Engineer: The target is the PIN domain of Toxin 1 from Planctomycetota: MILLDTNILLRYANTADPMFAVVDAAINALHNTGEQLSIVPQTIYEFWAVATRPVSANGLGLSVVECQTQVARIRRLCLFLNDLPTLFGEWESLVGTFQCHGRVAYDARLVAAMRTYGLTRILTFNTADFVRYPGLVVLDPASIIAPPSLGATP

The starting design is a 92-residue minibinder: MSQEERQEKLQREIQAMIQQLYAAMEGSNFSEEELSQLRRLLVRLYEAEFRLRRGDGPSSLDSVAETIRSIRRIMNSFPKFASRKSSSSDSD

Modelled complex:
Amino acid sequence: MILLDTNILLRYANTADPMFAVVDAAINALHNTGEQLSIVPQTIYEFWAVATRPVSANGLGLSVVECQTQVARIRRLCLFLNDLPTLFGEWESLVGTFQCHGRVAYDARLVAAMRTYGLTRILTFNTADFVRYPGLVVLDPASIIAPPSLGATP
Amino acid sequence: MSQEERQEKLQREIQAMIQQLYAAMEGSNFSEEELSQLRRLLVRLYEAEFRLRRGDGPSSLDSVAETIRSIRRIMNSFPKFASRKSSSSDSD
């Protein structure tokens, strides 16, 4: 099971995005291996905020109805895992342990949500944001579709 | 019952069971092992909801119904769920 970060959902929802093809190929590759894709409320809330923002402000310019349609599409693609009662306690522990400041506290909340479910795998373009958390497997879309290493194959 | 009515009924049953598990995990004195079991049941309910959302036809509805019955049997093995069902109107 792999969690999709918000930036993956945003690129996948916009077929004109330069990274759409890479994201689509990565999602198809994960499906072909039987990997379950997952999302949490935070990634949907963040998706909504950016998707309904004007294009001039680096959003997708979607109407509410269009964004509802995209969220429905995402929910047919991904298993939705709602926040558990233990989420806040996990977050408090993480921000203390890893000295999370400012916007980093939102990344820590996403990691806390993963820990409450025992999830260790995340797909994101922002791999540097997650390297501080031991036990996470942080994957970018290009690494999913990359050819096998020369040391691994003939 | 139409396929749409059956799907809506199953969806409502899944949501009710999810709320029961959330209430148990929040307010109950379960062991860590018991909480891990409840979390696994919750993931199975989300997987059943996901199957309903994709709408894979009548055999998908049968599979979801069987999953719900299995999960309810396991939930009813916890004394808290069994006692709640038996005490719903005796206080009057």
């Amino acid at each position: 099971m792999i969690l999709l970060d918000t930036n993956i959902l945003l690129r996948y929802a916009n077929t004109a995005d330069p990274m759409f093809a890479v994201v689509d190929a990565a999602i198809n590759a994960l499906h072909n291996t039987g990997e379950q894709l997952s999302i949490v409320p935070q990634t949907i809330y963040e998706f909504w905020a950016v998707a309904t923002r004007p294009v001039s402000a680096n959003g997708l310019g979607l109407s509410v109805v269009e964004c509802q349609t995209q969220v429905a599409r995402i929910r047919r693609l991904c298993l939705f895992l709602n926040d558990l009662p233990t989420l806040f306690g996990e977050w408090e522990s993480l921000v203390g342990t890893f000295q999370c400041h400012g916007r980093v506290a939102y990344d820590a909340r996403l990691v806390a949500a993963m820990r409450t479910y025992g999830l260790t795998r995340i797909l994101t373009f922002n791999t540097a944001d997650f390297v501080r958390y031991p036990g996470l497997v942080v994957l970018d879309p290009a690494s999913i579709i990359a050819p096998p290493s020369l040391g691994a194959t003939p | 019952m139409s396929q749409e009515e059956r799907q809506e009924k199953l969806q409502r049953e899944i949501q009710a069971m999810i709320q029961q598990l959330y209430a148990a995990m929040e307010g109950s004195n379960f062991s860590e092992e018991e909480l891990s079991q409840l979390r696994r049941l919750l993931v199975r309910l989300y997987e059943a909801e996901f199957r309903l959302r994709r709408g894979d036809g009548p055999s998908s509805l049968d599979s979801v119904a069987e999953t719900i019955r299995s999960i309810r049997r396991i939930m009813n093995s916890f004394p808290k769920f069994a006692s709640r069902k038996s005490s719903s109107s005796d206080s009057d």

How does it sit?

Analyst: Its first two helices lie against the target's stretch from R75 to P85 and the helix bearing T116 and Y117. On binder helix 1, Y22 hydrogen-bonds to the target's N82 and D83 backbone. On helix 2, R39 and V43 meet the target's Y117, Y46 lies against its L81, F50 covers its R76 to L79, and R53 sits near the like charge of its R75. However plausible they seem, all structures and binding outcomes here are computed, not measured.

Engineer: What happens with F50->H and G55->S in the binder?

Analyst: The modelled interaction gets weaker. F50 spans the target's R76 to L79, whereas H50 touches only R76 and C78. Position 55 stays off the target, and binder Y22 loses its bond to the target's N82. Reduced coverage may contribute, though the replacements can't be judged separately.

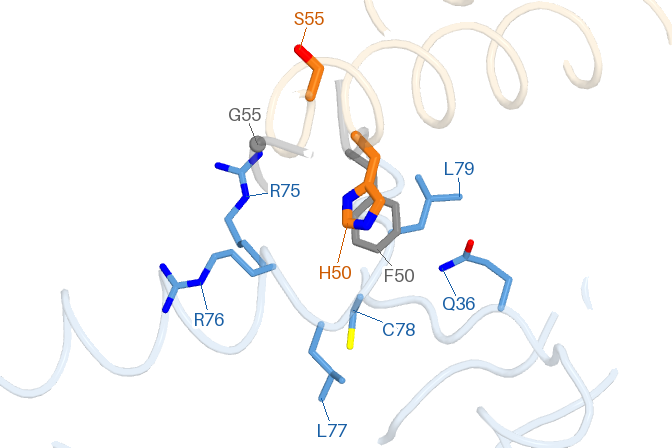
F50->H and G55->S by target R75 to L79, with old side chains gray, new ones orange and target residues blue. Throughout, dashed lines are the polar contacts of just the one model drawn; the text goes by what most predictions agree on, which may be fewer bonds.

Engineer: And E26->S with Y46->E?

Analyst: That scores far below the baseline, still the starting design, and no reliable binding arrangement emerges. E26 originally rests on the target's P85, and Y46 on its L81 and N82. Putting a charge where a ring meets leucine is a plausible cause.

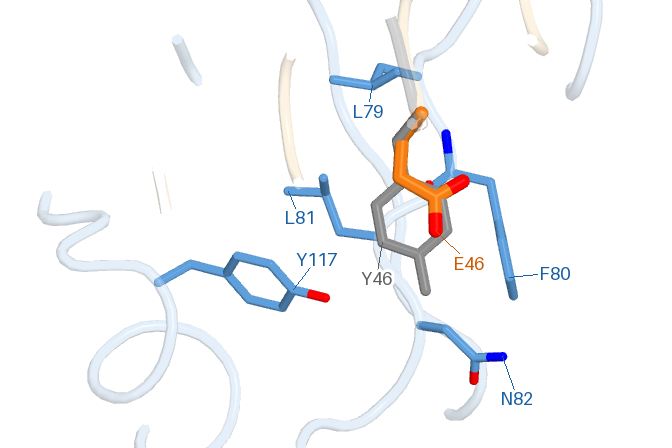
Y46->E near target L79, L81, N82 and Y117.

Engineer: What about R39->A, F50->H and R53->M together?

Analyst: The modelled interaction gets stronger, making this the baseline. A39 gives up arginine's contacts with the target's L84 and T116 but still touches Y117. This time H50 hydrogen-bonds to the target's R75 and R76 backbone while retaining L79. M53 lies against the target's R76, and the like-charge pairing with R75 is gone. Relieved repulsion and new bonds could both help, and histidine's contacts appear to depend on its surroundings.

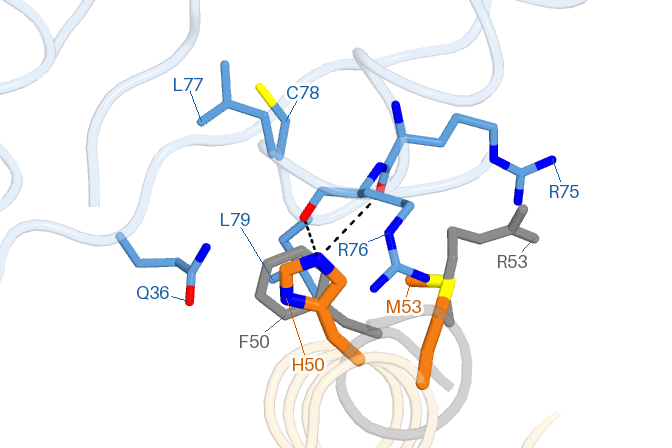
F50->H and R53->M beside target R75 to L79.

Engineer: On that baseline, how do M25->K and Y46->W fare?

Analyst: They are far inferior by the score, with no dependable placement. In the baseline, M25 touches the target's L84 and P85, and Y46 its L79, L81 and Y117. Lysine brings charge to a nonpolar patch, and tryptophan may be too bulky.

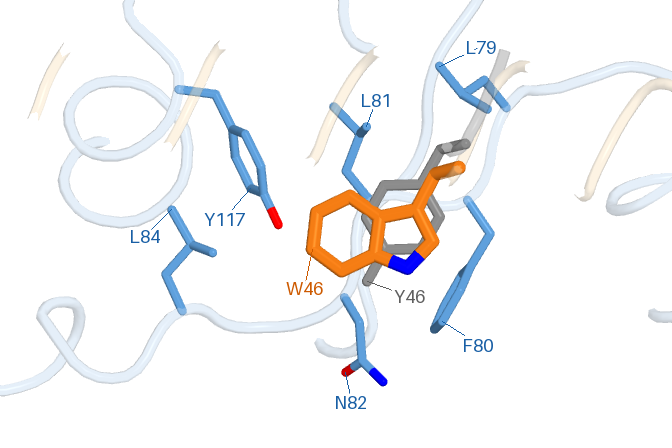
Y46->W among target L79, L81, L84 and Y117.

Engineer: Next, E26->N, Y46->I and R54->H?

Analyst: This trial scores below the baseline. N26 still meets the target's P85, and H54 bonds to its R76, which R54 only grazes. But I46 keeps just L81 of tyrosine's target partners, and binder Y22 loses its bond to the target's N82. Those losses may outweigh the new bond.

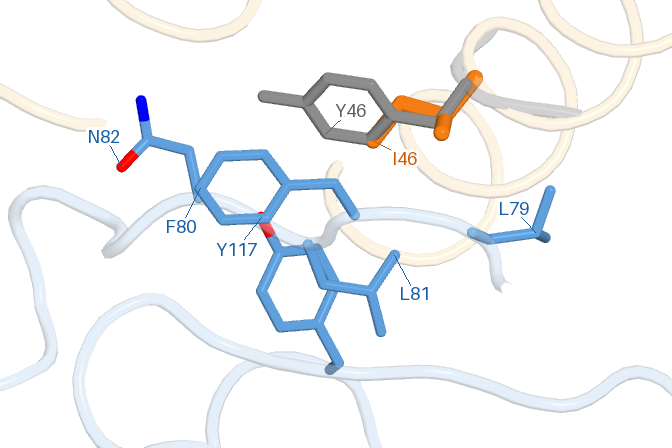
Y46->I near target L79, L81 and Y117.

Engineer: What comes of Y22->W, E26->I and H50->F?

Analyst: A much weaker modelled interaction. W22 and I26 both touch the target's P85, and F50 spreads over its Q36 and R76 to L79. Yet the bonds from Y22 and H50 to the target's backbone all disappear, which suggests that extra nonpolar contact is a poor substitute.

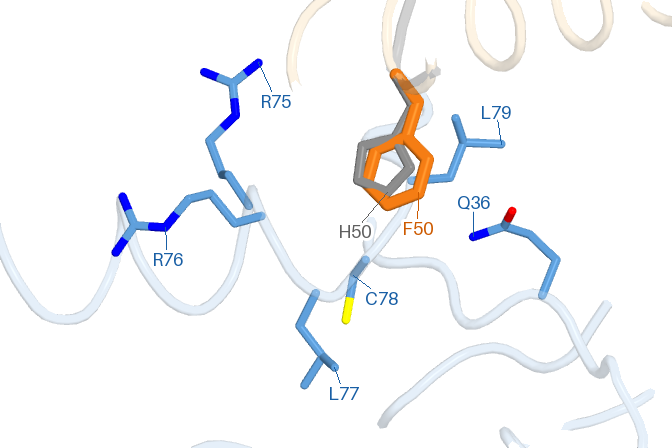
H50->F against target Q36 and R75 to L79.

Engineer: How about E47->R, H50->Y and R54->E?

Analyst: The result is inferior by the score. R47 touches the target's L79 as glutamate does. Y50 keeps the bond to the target's R76 backbone but loses the one to R75, a possible cost. E54 hardly reaches that R76, so the opposite charges form no evident salt bridge.

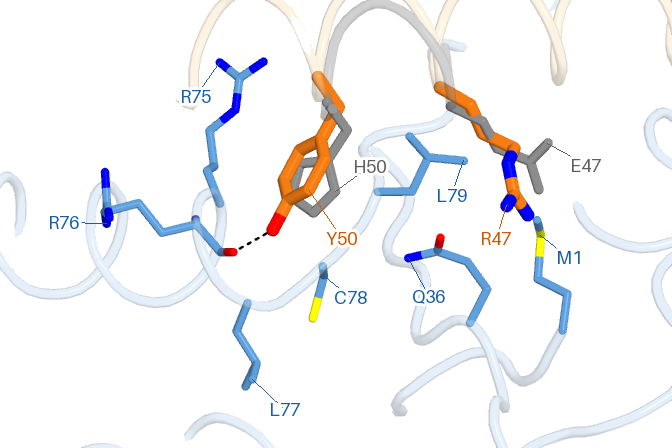
H50->Y and E47->R near target R75, R76 and L79.

Engineer: And H50->Q with R54->Y?

Analyst: The score is about level, so the baseline stays. Q50 bonds to the target's backbone at R75 and C78 instead of R75 and R76, and keeps L79. Y54 settles against the target's R76, while binder Y22 loses its bond to the target's N82. Glutamine's amide seems able to fill histidine's role, though gains and losses may be cancelling.

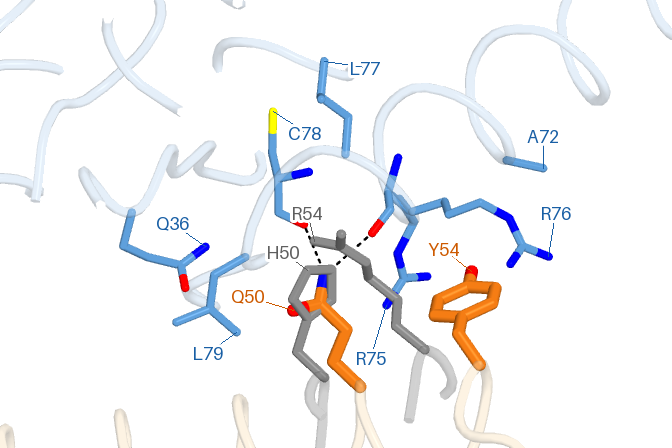
H50->Q and R54->Y beside target R75, R76, C78 and L79.

Engineer: What do L35->G, A39->M and V43->L do?

Analyst: They weaken the modelled interaction. G35 loses leucine's contact with the target's T86, and glycine tends to loosen helices. M39 adds the target's L84, L43 keeps its Y117, and binder Y46 gains a bond to that tyrosine. However, binder Y22 loses both backbone bonds, perhaps because larger side chains shift the fit.

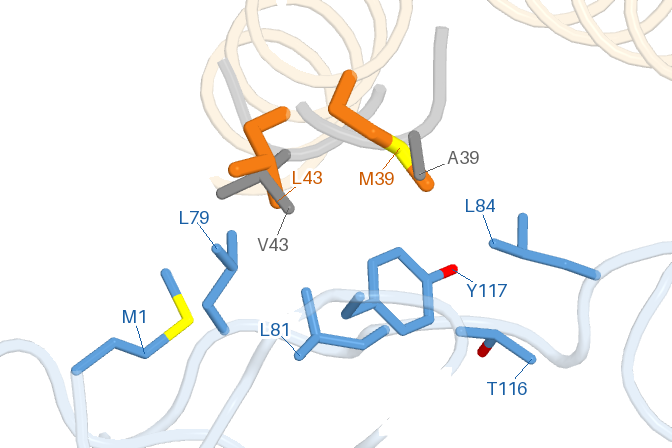
V43->L and A39->M near target L81, L84 and Y117.

Engineer: What about E26->R and A39->L?

Analyst: The pair scores below the baseline. Both keep their target partners, P85 and Y117 respectively. Binder M25 loses the target's P85, while helix 2 gains contacts around the target's R75 to C78. These changes don't clearly explain the drop.

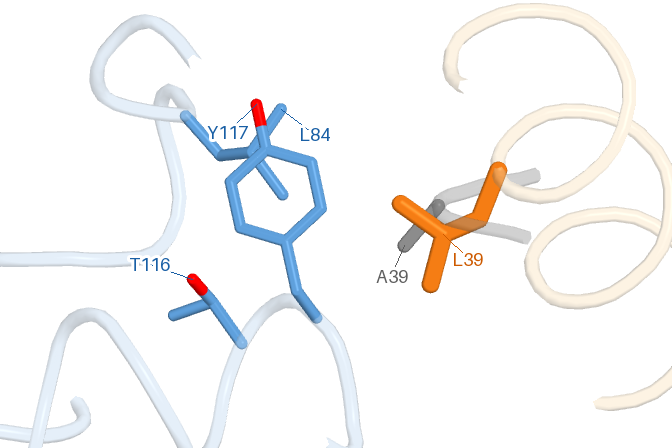
A39->L beside target L84, T116 and Y117.

Engineer: And V43->I with R54->L?

Analyst: This design is superior by the score and becomes the baseline. I43 keeps valine's contact with the target's Y117, with an extra carbon to offer. L54 lies against the target's R76, which R54 only skims. Leucine may suit that arginine's nonpolar stem while removing a nearby positive charge, but neither replacement is tested alone.

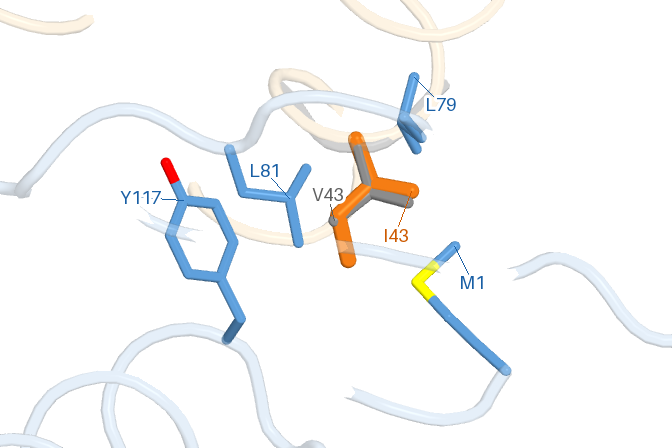
V43->I near target L79, L81 and Y117.

Engineer: From there, Q15->E, S60->V and A82->R in the binder?

Analyst: The modelled interaction is essentially unchanged, and they aren't kept. None of these positions touches the target consistently before or after, which fits that result.

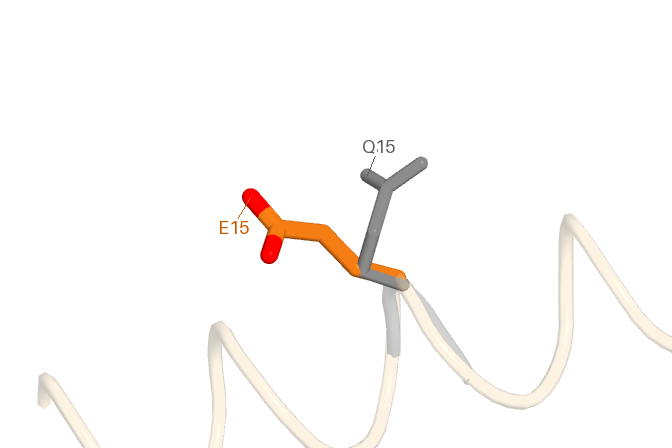
Q15->E, with no target residue near enough to draw.

Engineer: How do L42->I and M53->V compare?

Analyst: They score about even with the baseline, which stands. I42 rests on the target's L84, which leucine only brushes, while the shorter V53 nearly loses the target's R76. The two effects may offset each other.

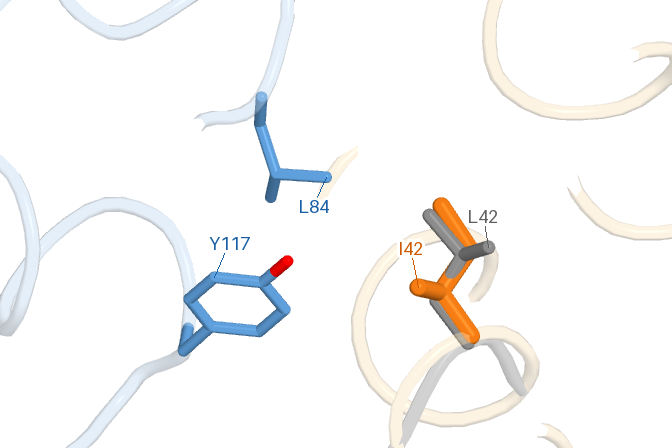
L42->I beside target L84 and Y117.

Engineer: What follows from Y22->R, E26->A and Y46->L?

Analyst: The modelled interaction gets weaker. R22 keeps the bond to the target's D83 backbone but loses the N82 bond and the ring's contact with D83 to P85. A26 still touches the target's P85, and L46 keeps its L79 but loses L81. Removing both rings probably leaves this surface less well covered.

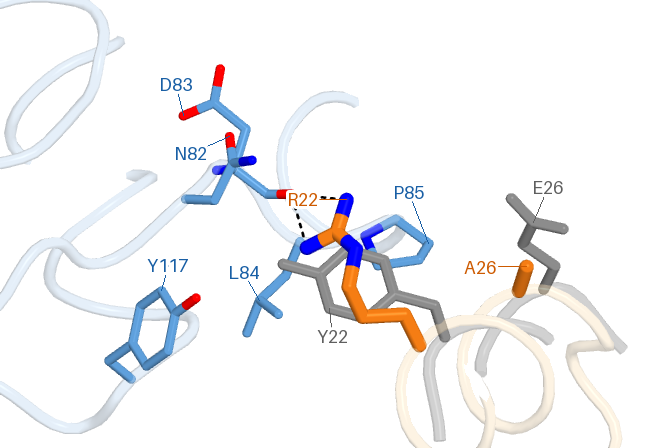
Y22->R and E26->A along target N82 to P85.

Engineer: And I43->D with E47->M?

Analyst: That scores far below the baseline, and no trustworthy complex is predicted. Beforehand, I43 meets the target's Y117 and E47 its L79. Burying aspartate's charge by that ring is the likelier problem, though methionine may contribute.

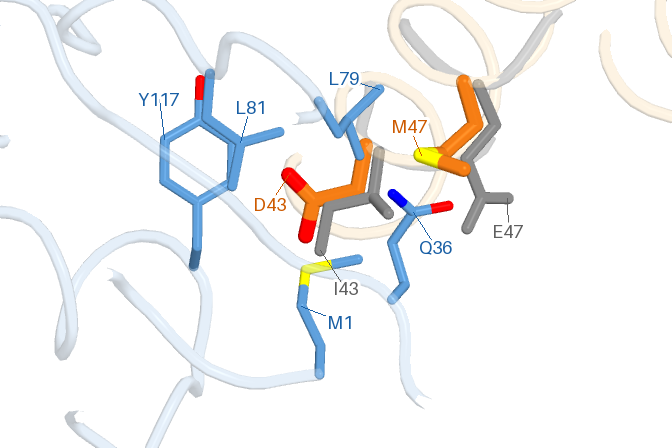
I43->D and E47->M, with the variant overlaid on the earlier design's pose, near target L79, L81 and Y117.

Engineer: Which design is best overall?

Analyst: The one carrying R39->A, V43->I, F50->H, R53->M and R54->L. It scores far above the start, with a confidently predicted interface: MSQEERQEKLQREIQAMIQQLYAAMEGSNFSEEELSQLARLLIRLYEAEHRLMLGDGPSSLDSVAETIRSIRRIMNSFPKFASRKSSSSDSD

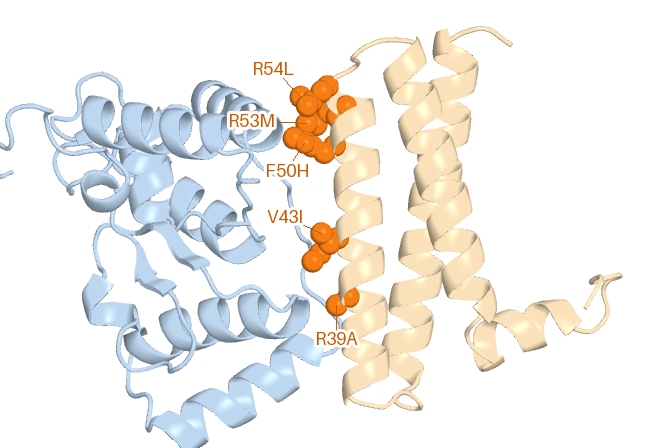
The final complex, target pale blue and binder pale orange, with side chains that differ from the start as orange spheres.

Engineer: So what does this target want from a binder?

Analyst: The predictions favor nonpolar contact combined with hydrogen bonds to exposed target backbone. Binder Y22 supplies both along the target's N82 to P85, and Y46 covers its L79 and L81. Every trial replacing either tyrosine scores lower. At binder position 50, histidine, or perhaps glutamine, can bond to the backbone around the target's R75.

Facing the target's Y117, they favor a small A39 and a branched, nonpolar I43. Beside its R75 and R76, they favor uncharged residues such as M53 and L54. Binder M25, E26, L35 and E47 complete the interface against the target's L84, P85, T86 and L79.

They disfavor charge at binder positions 25, 43 and 46, larger residues at 39, glycine at 35, and trading backbone bonds for bulk. Since the replacements come in groups, each preference remains an inference.